Q: The target is the VWFC domain of the Drosophila dorsal-ventral patterning protein Sog: TECQFGKVLRELGSTWYADLGPPFGVMYCIKCECVAIPKKRRIVARVQCRNIKNECPPAKCDDPISLPGKCCKTCP

The starting binder is a nanobody: ELQLVESGGGLVQAGGSLTVSCAASGFTFSATIMGWSRQAPGKERELVAGILLDDDTNYADTVKGRFTISRDNAKNTLYLQMNSLKPEDTAMYYCARLDLRRFRGPNDYDYWGQGTQVTVSG

Predicted complex (target, then binder):
């Protein structure tokens, strides 16, 4: 049992960042997971995605920056 | 029923500005990723702007700095502000919805509107 995301099959329990392809690329604030969901007489695999931006720790500096490949802002 | 209805297209002089709108119904607007694409006759559809769940935006290089995507979740309306328009921006403009739970690839959004024509004369 597995999930489909785009053209890729993902194993149960795996996580990834949403890759929407060009021109947008990988959305590092959107984390997806292939989860097992009970349905009637079986368990099915479903993609669940969430925005993790509100999970970022507060920056400890006056001018935090965004780096490529990172969802959360960081201090230089 | 799920609907996306584009409006606001028209004829504009090169260097001018235009805003197109997309009215959405039948789904929770703030819980989806929305985008704008365009297609000129004889050319492939090109996704030019996207707006994420947290209102972060992404743009194709061909329009970056000139186009601005935005949305008003209270009105279920998506906007594309187009500035410094060029004749190559002439196309039918479509809004589109993407549900990440059913994502199958770029340019395969799960619903498209009927489009609004933008024509830029030089």
């Amino acid at each position: 049992t597995e999930c489909q995301f785009g053209k890729v099959l993902r194993e149960l329990g795996s996580t990834w960042y949403a890759d929407l392809g060009p021109p947008f690329g990988v959305m590092y604030c959107i984390k997806c997971e292939c989860v097992a969901i009970p349905k009637k007489r079986r368990i099915v695999a479903r993609v669940q995605c969430r925005n993790i931006k509100n999970e970022c720790p507060p920056a400890k500096c006056d001018d935090p920056i965004s780096l490529p490949g990172k969802c959360c802002k960081t201090c230089p | 029923e799920l609907q996306l209805v584009e409006s606001g297209g028209g004829l504009v002089q090169a260097g001018g500005s235009l805003t197109v709108s997309c009215a959405a119904s039948g789904f929770t607007f703030s819980a989806t990723i929305m985008g704008w694409s365009r297609q000129a006759p004889g050319k492939e559809r090109e996704l030019v702007a996207g707006i994420l769940l947290d209102d972060d935006t992404n743009y194709a290089d061909t329009v970056k700095g000139r186009f601005t995507i935005s949305r008003d979740n209270a009105k279920n309306t998506l906007y594309l502000q187009m500035n410094s328009l060029k004749p190559e921006d002439t196309a039918m403009y479509y809004c589109a919805r993407l549900d990440l739970r059913r994502f199958r690839g770029p340019n395969d959004y799960d619903y498209w509107g009927q489009g609004t024509q933008v024509t830029v004369s030089g």

How does it sit, numbering each chain sequentially?

A: Every structure and outcome here is computed, and none is measured. The binder's CDR3 covers a hydrophobic patch: L98, L100 and F103 all meet target L20, and L100 also reaches target F5, I30 and C49. Binder R104 lies against target Q4. Framework L47 and CDR2's N58 contact target F24, binder L52 meets target M27, and binder D54 and D56 form salt bridges with target K53.

Q: Take L53T/N58I, in CDR2. L53 only grazes target N51, and N58 rests on target F24. How does this mutant fare?

A: It slightly outperforms the start in silico and becomes the incumbent, the design that further mutations build on. T53 still only grazes N51, while I58 touches target M27 as well as F24. A nonpolar side chain plausibly suits that pair, though this mutant cannot separate the two mutations.

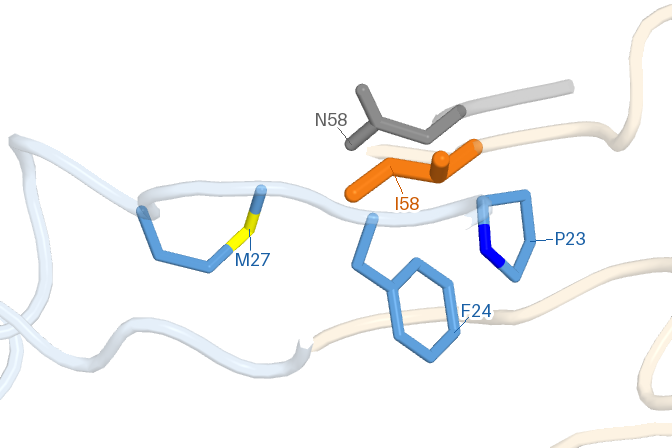
N58I beside target P23, F24 and M27, with the old side chain gray, the new one orange and target residues blue. Dashes in these pictures mark polar contacts in a single prediction; a bond that most other predictions lack is treated as absent in the text.

Q: What about reverting with I58N, given that I58 touches target F24 and M27?

A: Predicted binding is about the same, and the incumbent keeps I58. N58 contacts target P23 and F24. Binder I33 and L52 also pick up F24, perhaps offsetting contacts that CDR3 loses with target L20 and Q4. The source of the earlier gain stays unsettled.

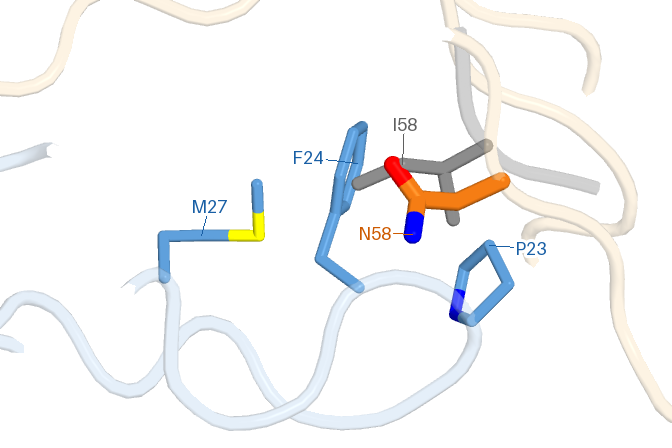
I58N with target P23, F24 and M27.

Q: In CDR3, Y109 just brushes target L20 and F24. What does Y109W do?

A: It is predicted to strengthen binding slightly and is carried forward. W109 settles against target F24, probably because its larger ring system spans the gap.

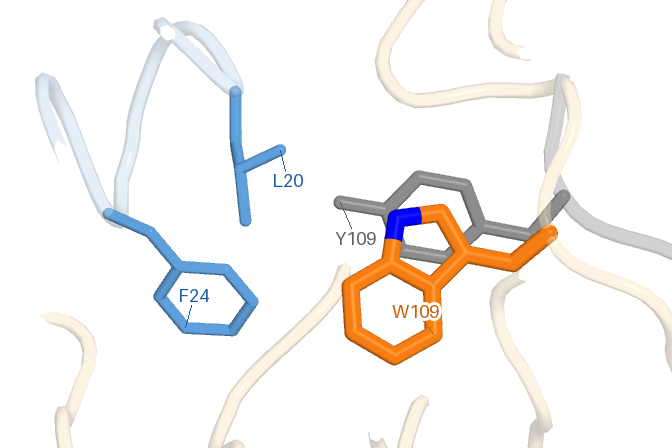
Y109W with target L20 and F24.

Q: And R104T? That CDR3 arginine lies along target Q4 and hydrogen-bonds to its backbone.

A: This mutant is predicted to bind more weakly, so R104 stays. T104 makes a backbone hydrogen bond with target G6, but the Q4 contacts go, and binder L100 leaves target F5 as other contacts rearrange. Threonine may be too short to stand in for arginine.

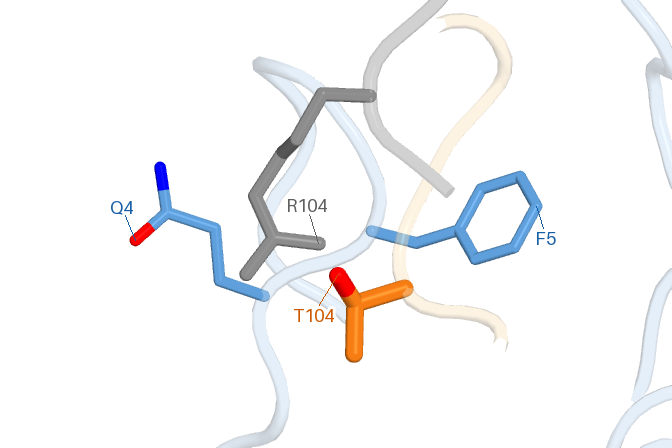
R104T with target Q4 and F5, the old binder overlaid on the new pose.

Q: Consider D55G/L98G/N107G. In CDR3, L98 touches target L20, while N107, like D55 in CDR2, has no lasting contact.

A: By the model it is slightly more likely to bind, and it becomes the incumbent. The pose shifts. G55 and G98 have no steady partner, but G107 forms a backbone hydrogen bond with target D19, as binder L100 does with target C49. CDR1's I33 now meets target L20, while binder L52 leaves target M27. Glycine's small size and flexibility may let CDR3 settle closer, though no single mutation can take the credit.

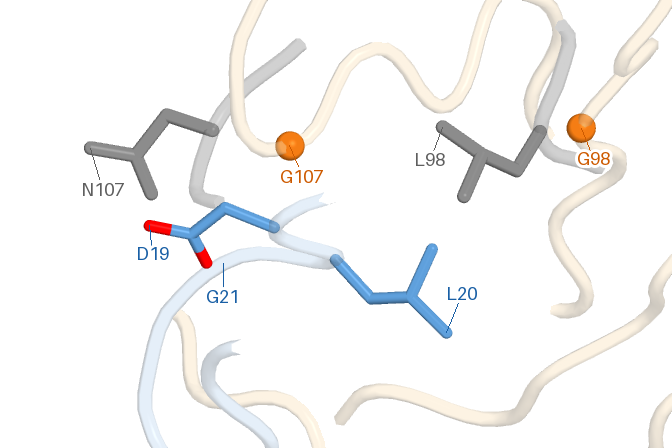
N107G and L98G with target D19, L20 and G21, the old binder overlaid on the new pose.

Q: A31, in CDR1, makes no consistent contact. What happens with A31S?

A: Predicted binding is essentially unchanged, and A31 stays. Serine finds no partner either, which likely explains the indifference.

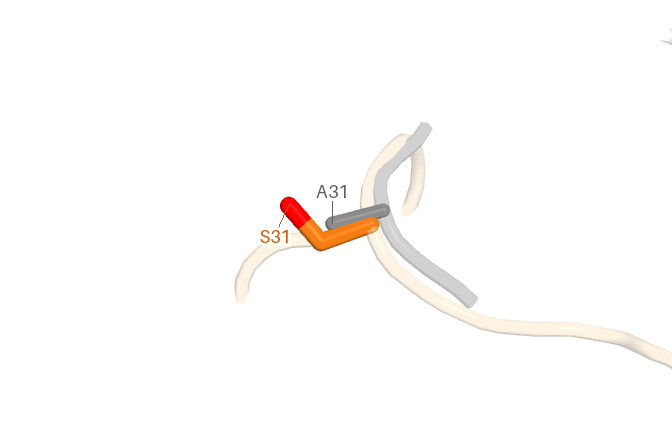
A31S, with no target residue near enough to draw.

Q: Binder R104 now shares a backbone hydrogen bond with target G6. How about R104V?

A: It is predicted to impair binding greatly and is dropped. V104 contacts target F5 and V8, with a backbone hydrogen bond to target R10. Meanwhile binder F103 loses target F5, binder I33 loses target L20, and binder L100 loses its bond to target C49. Valine seems to draw the loop toward a different patch at the expense of the central one.

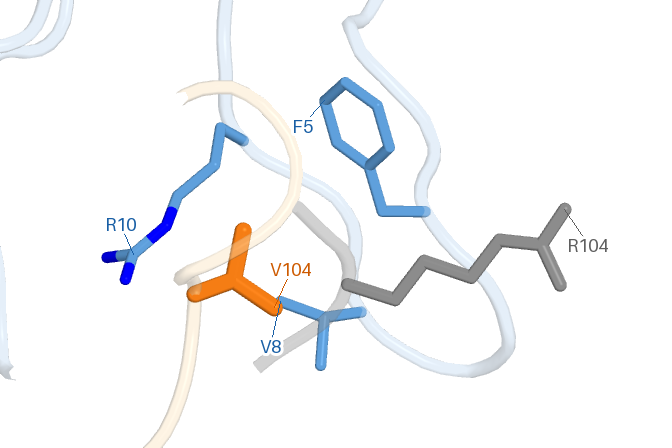
R104V with target F5, V8 and R10, the old binder overlaid on the new pose.

Q: Binder I58 still touches target F24 and M27. What does I58N do in this incumbent?

A: Here it underperforms in silico by a wide margin, so I58 remains. N58 keeps F24 but not M27, and binder I33, L52 and F103 lose target L20, I30 and C49, respectively. Since the same mutation is neutral in the earlier design, the shifted pose may depend more on this hydrophobic anchor.

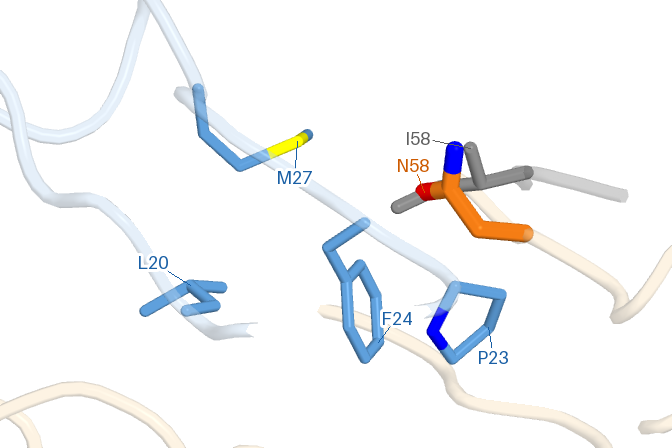
I58N with target L20, P23, F24 and M27.

Q: What of I58N/F103Y/P106Y? Besides I58 on target F24 and M27, it changes F103, which touches target F5, A18, L20 and C49, and P106, which rests on target F5 and D19.

A: The model finds it far less likely to bind, and the incumbent stands. No reliable pose emerges, so new contacts cannot be read. A hydroxyl in a hydrophobic patch or the loss of proline's rigidity could add to the cost of I58N, but that is conjecture.

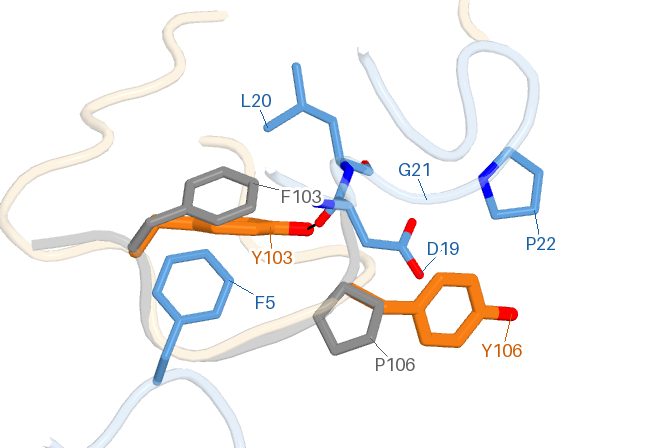
F103Y and P106Y with target F5, D19, L20, G21 and P22, the old binder overlaid on the new pose.

Q: In CDR2, D54 hydrogen-bonds to target N51 and forms a salt bridge with target K53. What about D54E?

A: It comes out level in silico, and D54 is retained. E54 lies against target N51, K53 and N54, hydrogen-bonding to N54. Binder T53 gains a hydrogen bond to target N51, but binder D56 loses its salt bridge to K53. The gains and losses apparently cancel.

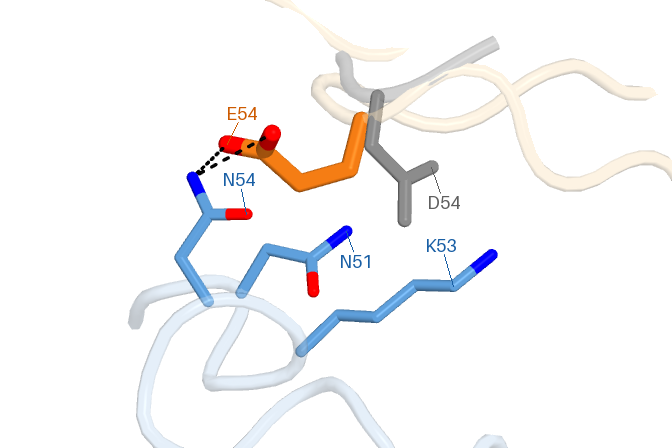
D54E with target N51, K53 and N54.

Q: Take R101I/G105L/G107V, all in CDR3. R101 skims target V47 and C49, G105 skims target F5, G6 and D19, and G107 has its backbone bond to target D19.

A: It is predicted to bind far more weakly and is set aside. The binder cannot be placed with confidence, so contacts offer no explanation. Bulky replacements for the glycines may crowd the loop or restrict its shape, though R101I could also contribute.

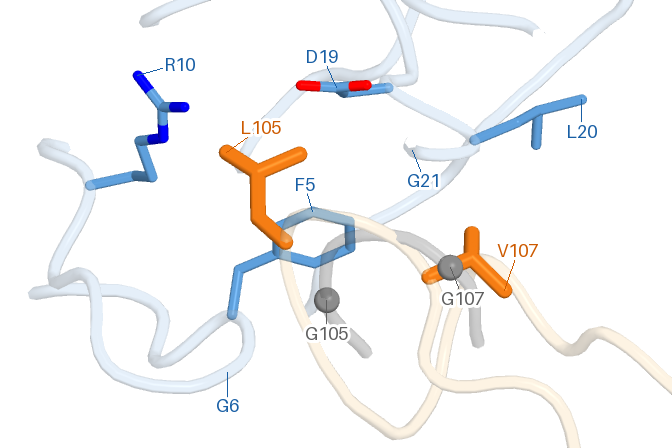
G105L and G107V with target F5, G6, R10, D19, L20 and G21.

Q: In CDR1, I33 touches target L20. How does I33L compare?

A: It is predicted to weaken binding, so I33 stays. L33 reaches target I30 as well as L20, but binder L52 loses I30, binder D54 loses its hydrogen bond to target N51, and binder R104 comes near the like-charged target R46. Leucine's different branching may unsettle its neighbours.

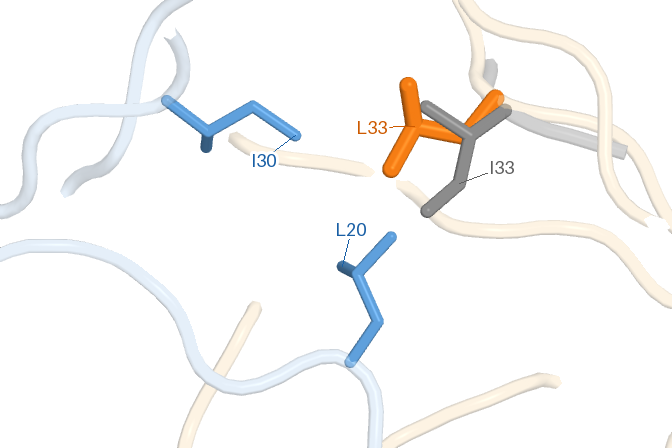
I33L with target L20 and I30.

Q: And I58N/P106Y, with I58 on target F24 and M27, and P106 on target F5 and D19?

A: This mutant heavily underperforms in silico and is not kept. Its pose is too uncertain to interpret. A large drop evidently does not require F103Y, but I58N alone also produces one, so the effect of P106Y is unknown.

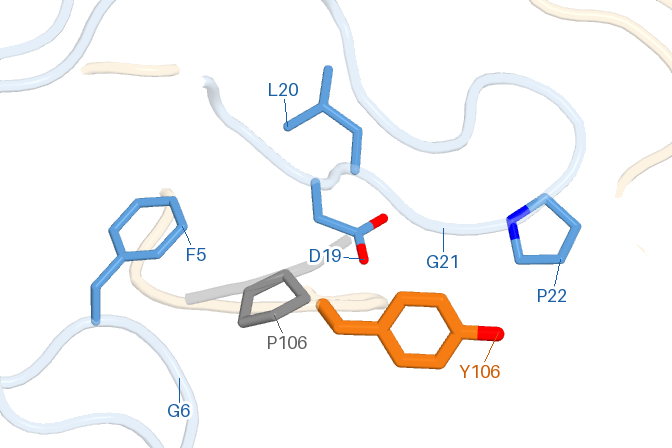
P106Y with target F5, G6, D19, L20, G21 and P22.

Q: What about I58V/R104M? I58 has those same contacts, and R104 has its backbone bond to target G6.

A: By the model it is less likely to bind, and the incumbent holds. V58 keeps target F24 and M27, while M104 moves onto target F5 and V8. Binder I33 loses target L20, and binder L100 loses target I30 and its bond to target C49. The resemblance to R104V points toward position 104, though neither mutation is isolated.

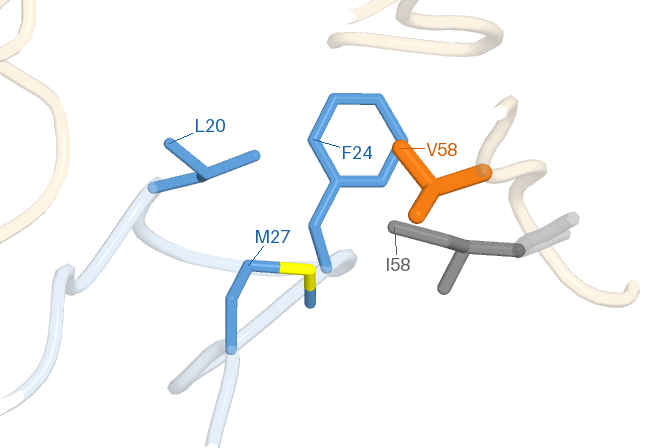
I58V with target L20, F24 and M27.

Q: In CDR1, T32 has no persistent contact with the target. What does T32Y do?

A: It is predicted to bind more tightly and becomes the incumbent. Y32 has no steady contact either. Elsewhere, binder F103 gains a backbone hydrogen bond with target V47, binder R102 lies against target R46 despite their like charges, and binder W109 loses a contact with target L20. Tyrosine may influence CDR3's shape indirectly, but the contacts do not establish why it helps.

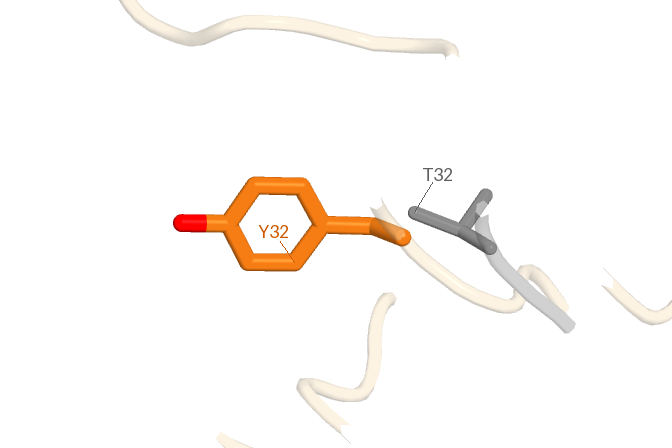
T32Y, with no target residue near enough to draw.

Q: Which design comes out best overall?

A: The one carrying T32Y/L53T/D55G/N58I/L98G/N107G/Y109W: ELQLVESGGGLVQAGGSLTVSCAASGFTFSAYIMGWSRQAPGKERELVAGILTDGDTIYADTVKGRFTISRDNAKNTLYLQMNSLKPEDTAMYYCARGDLRRFRGPGDWDYWGQGTQVTVSG

It far outperforms the start in silico, and its predicted interface is moderately confident.

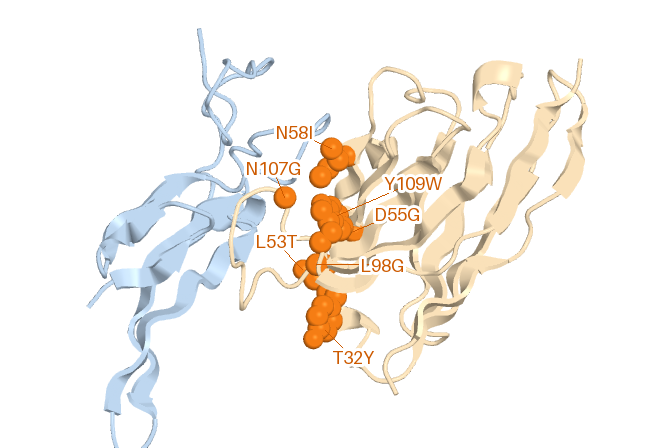
The whole final complex, with the target pale blue, the binder pale orange and side chains that differ from the start as orange spheres.

Q: So what does this target want from a binder?

A: The predictions favor hydrophobic cover in two places. Binder I33, L52, L100 and F103 cover target F5, L20, I30 and C49, with isoleucine preferred to leucine at 33. Binder L47, I58 and W109 gather around target F24, with a large aromatic favored at 109 and, in the final pose, a nonpolar side chain at 58 that also reaches target M27.

They also favor a CDR3 lying close enough for backbone hydrogen bonds, from binder L100, F103, R104 and G107 to target C49, V47, G6 and D19, respectively. Acidic residues at binder 54 and 56 suit the edge formed by target N51 and K53, and tyrosine is favored at binder 32 without direct contact.

In the binder, they argue against asparagine at 58 in this pose and against swapping R104 for threonine or a hydrophobic residue. Bulky residues at 105 to 107 also look risky, though that evidence comes only from combined mutations.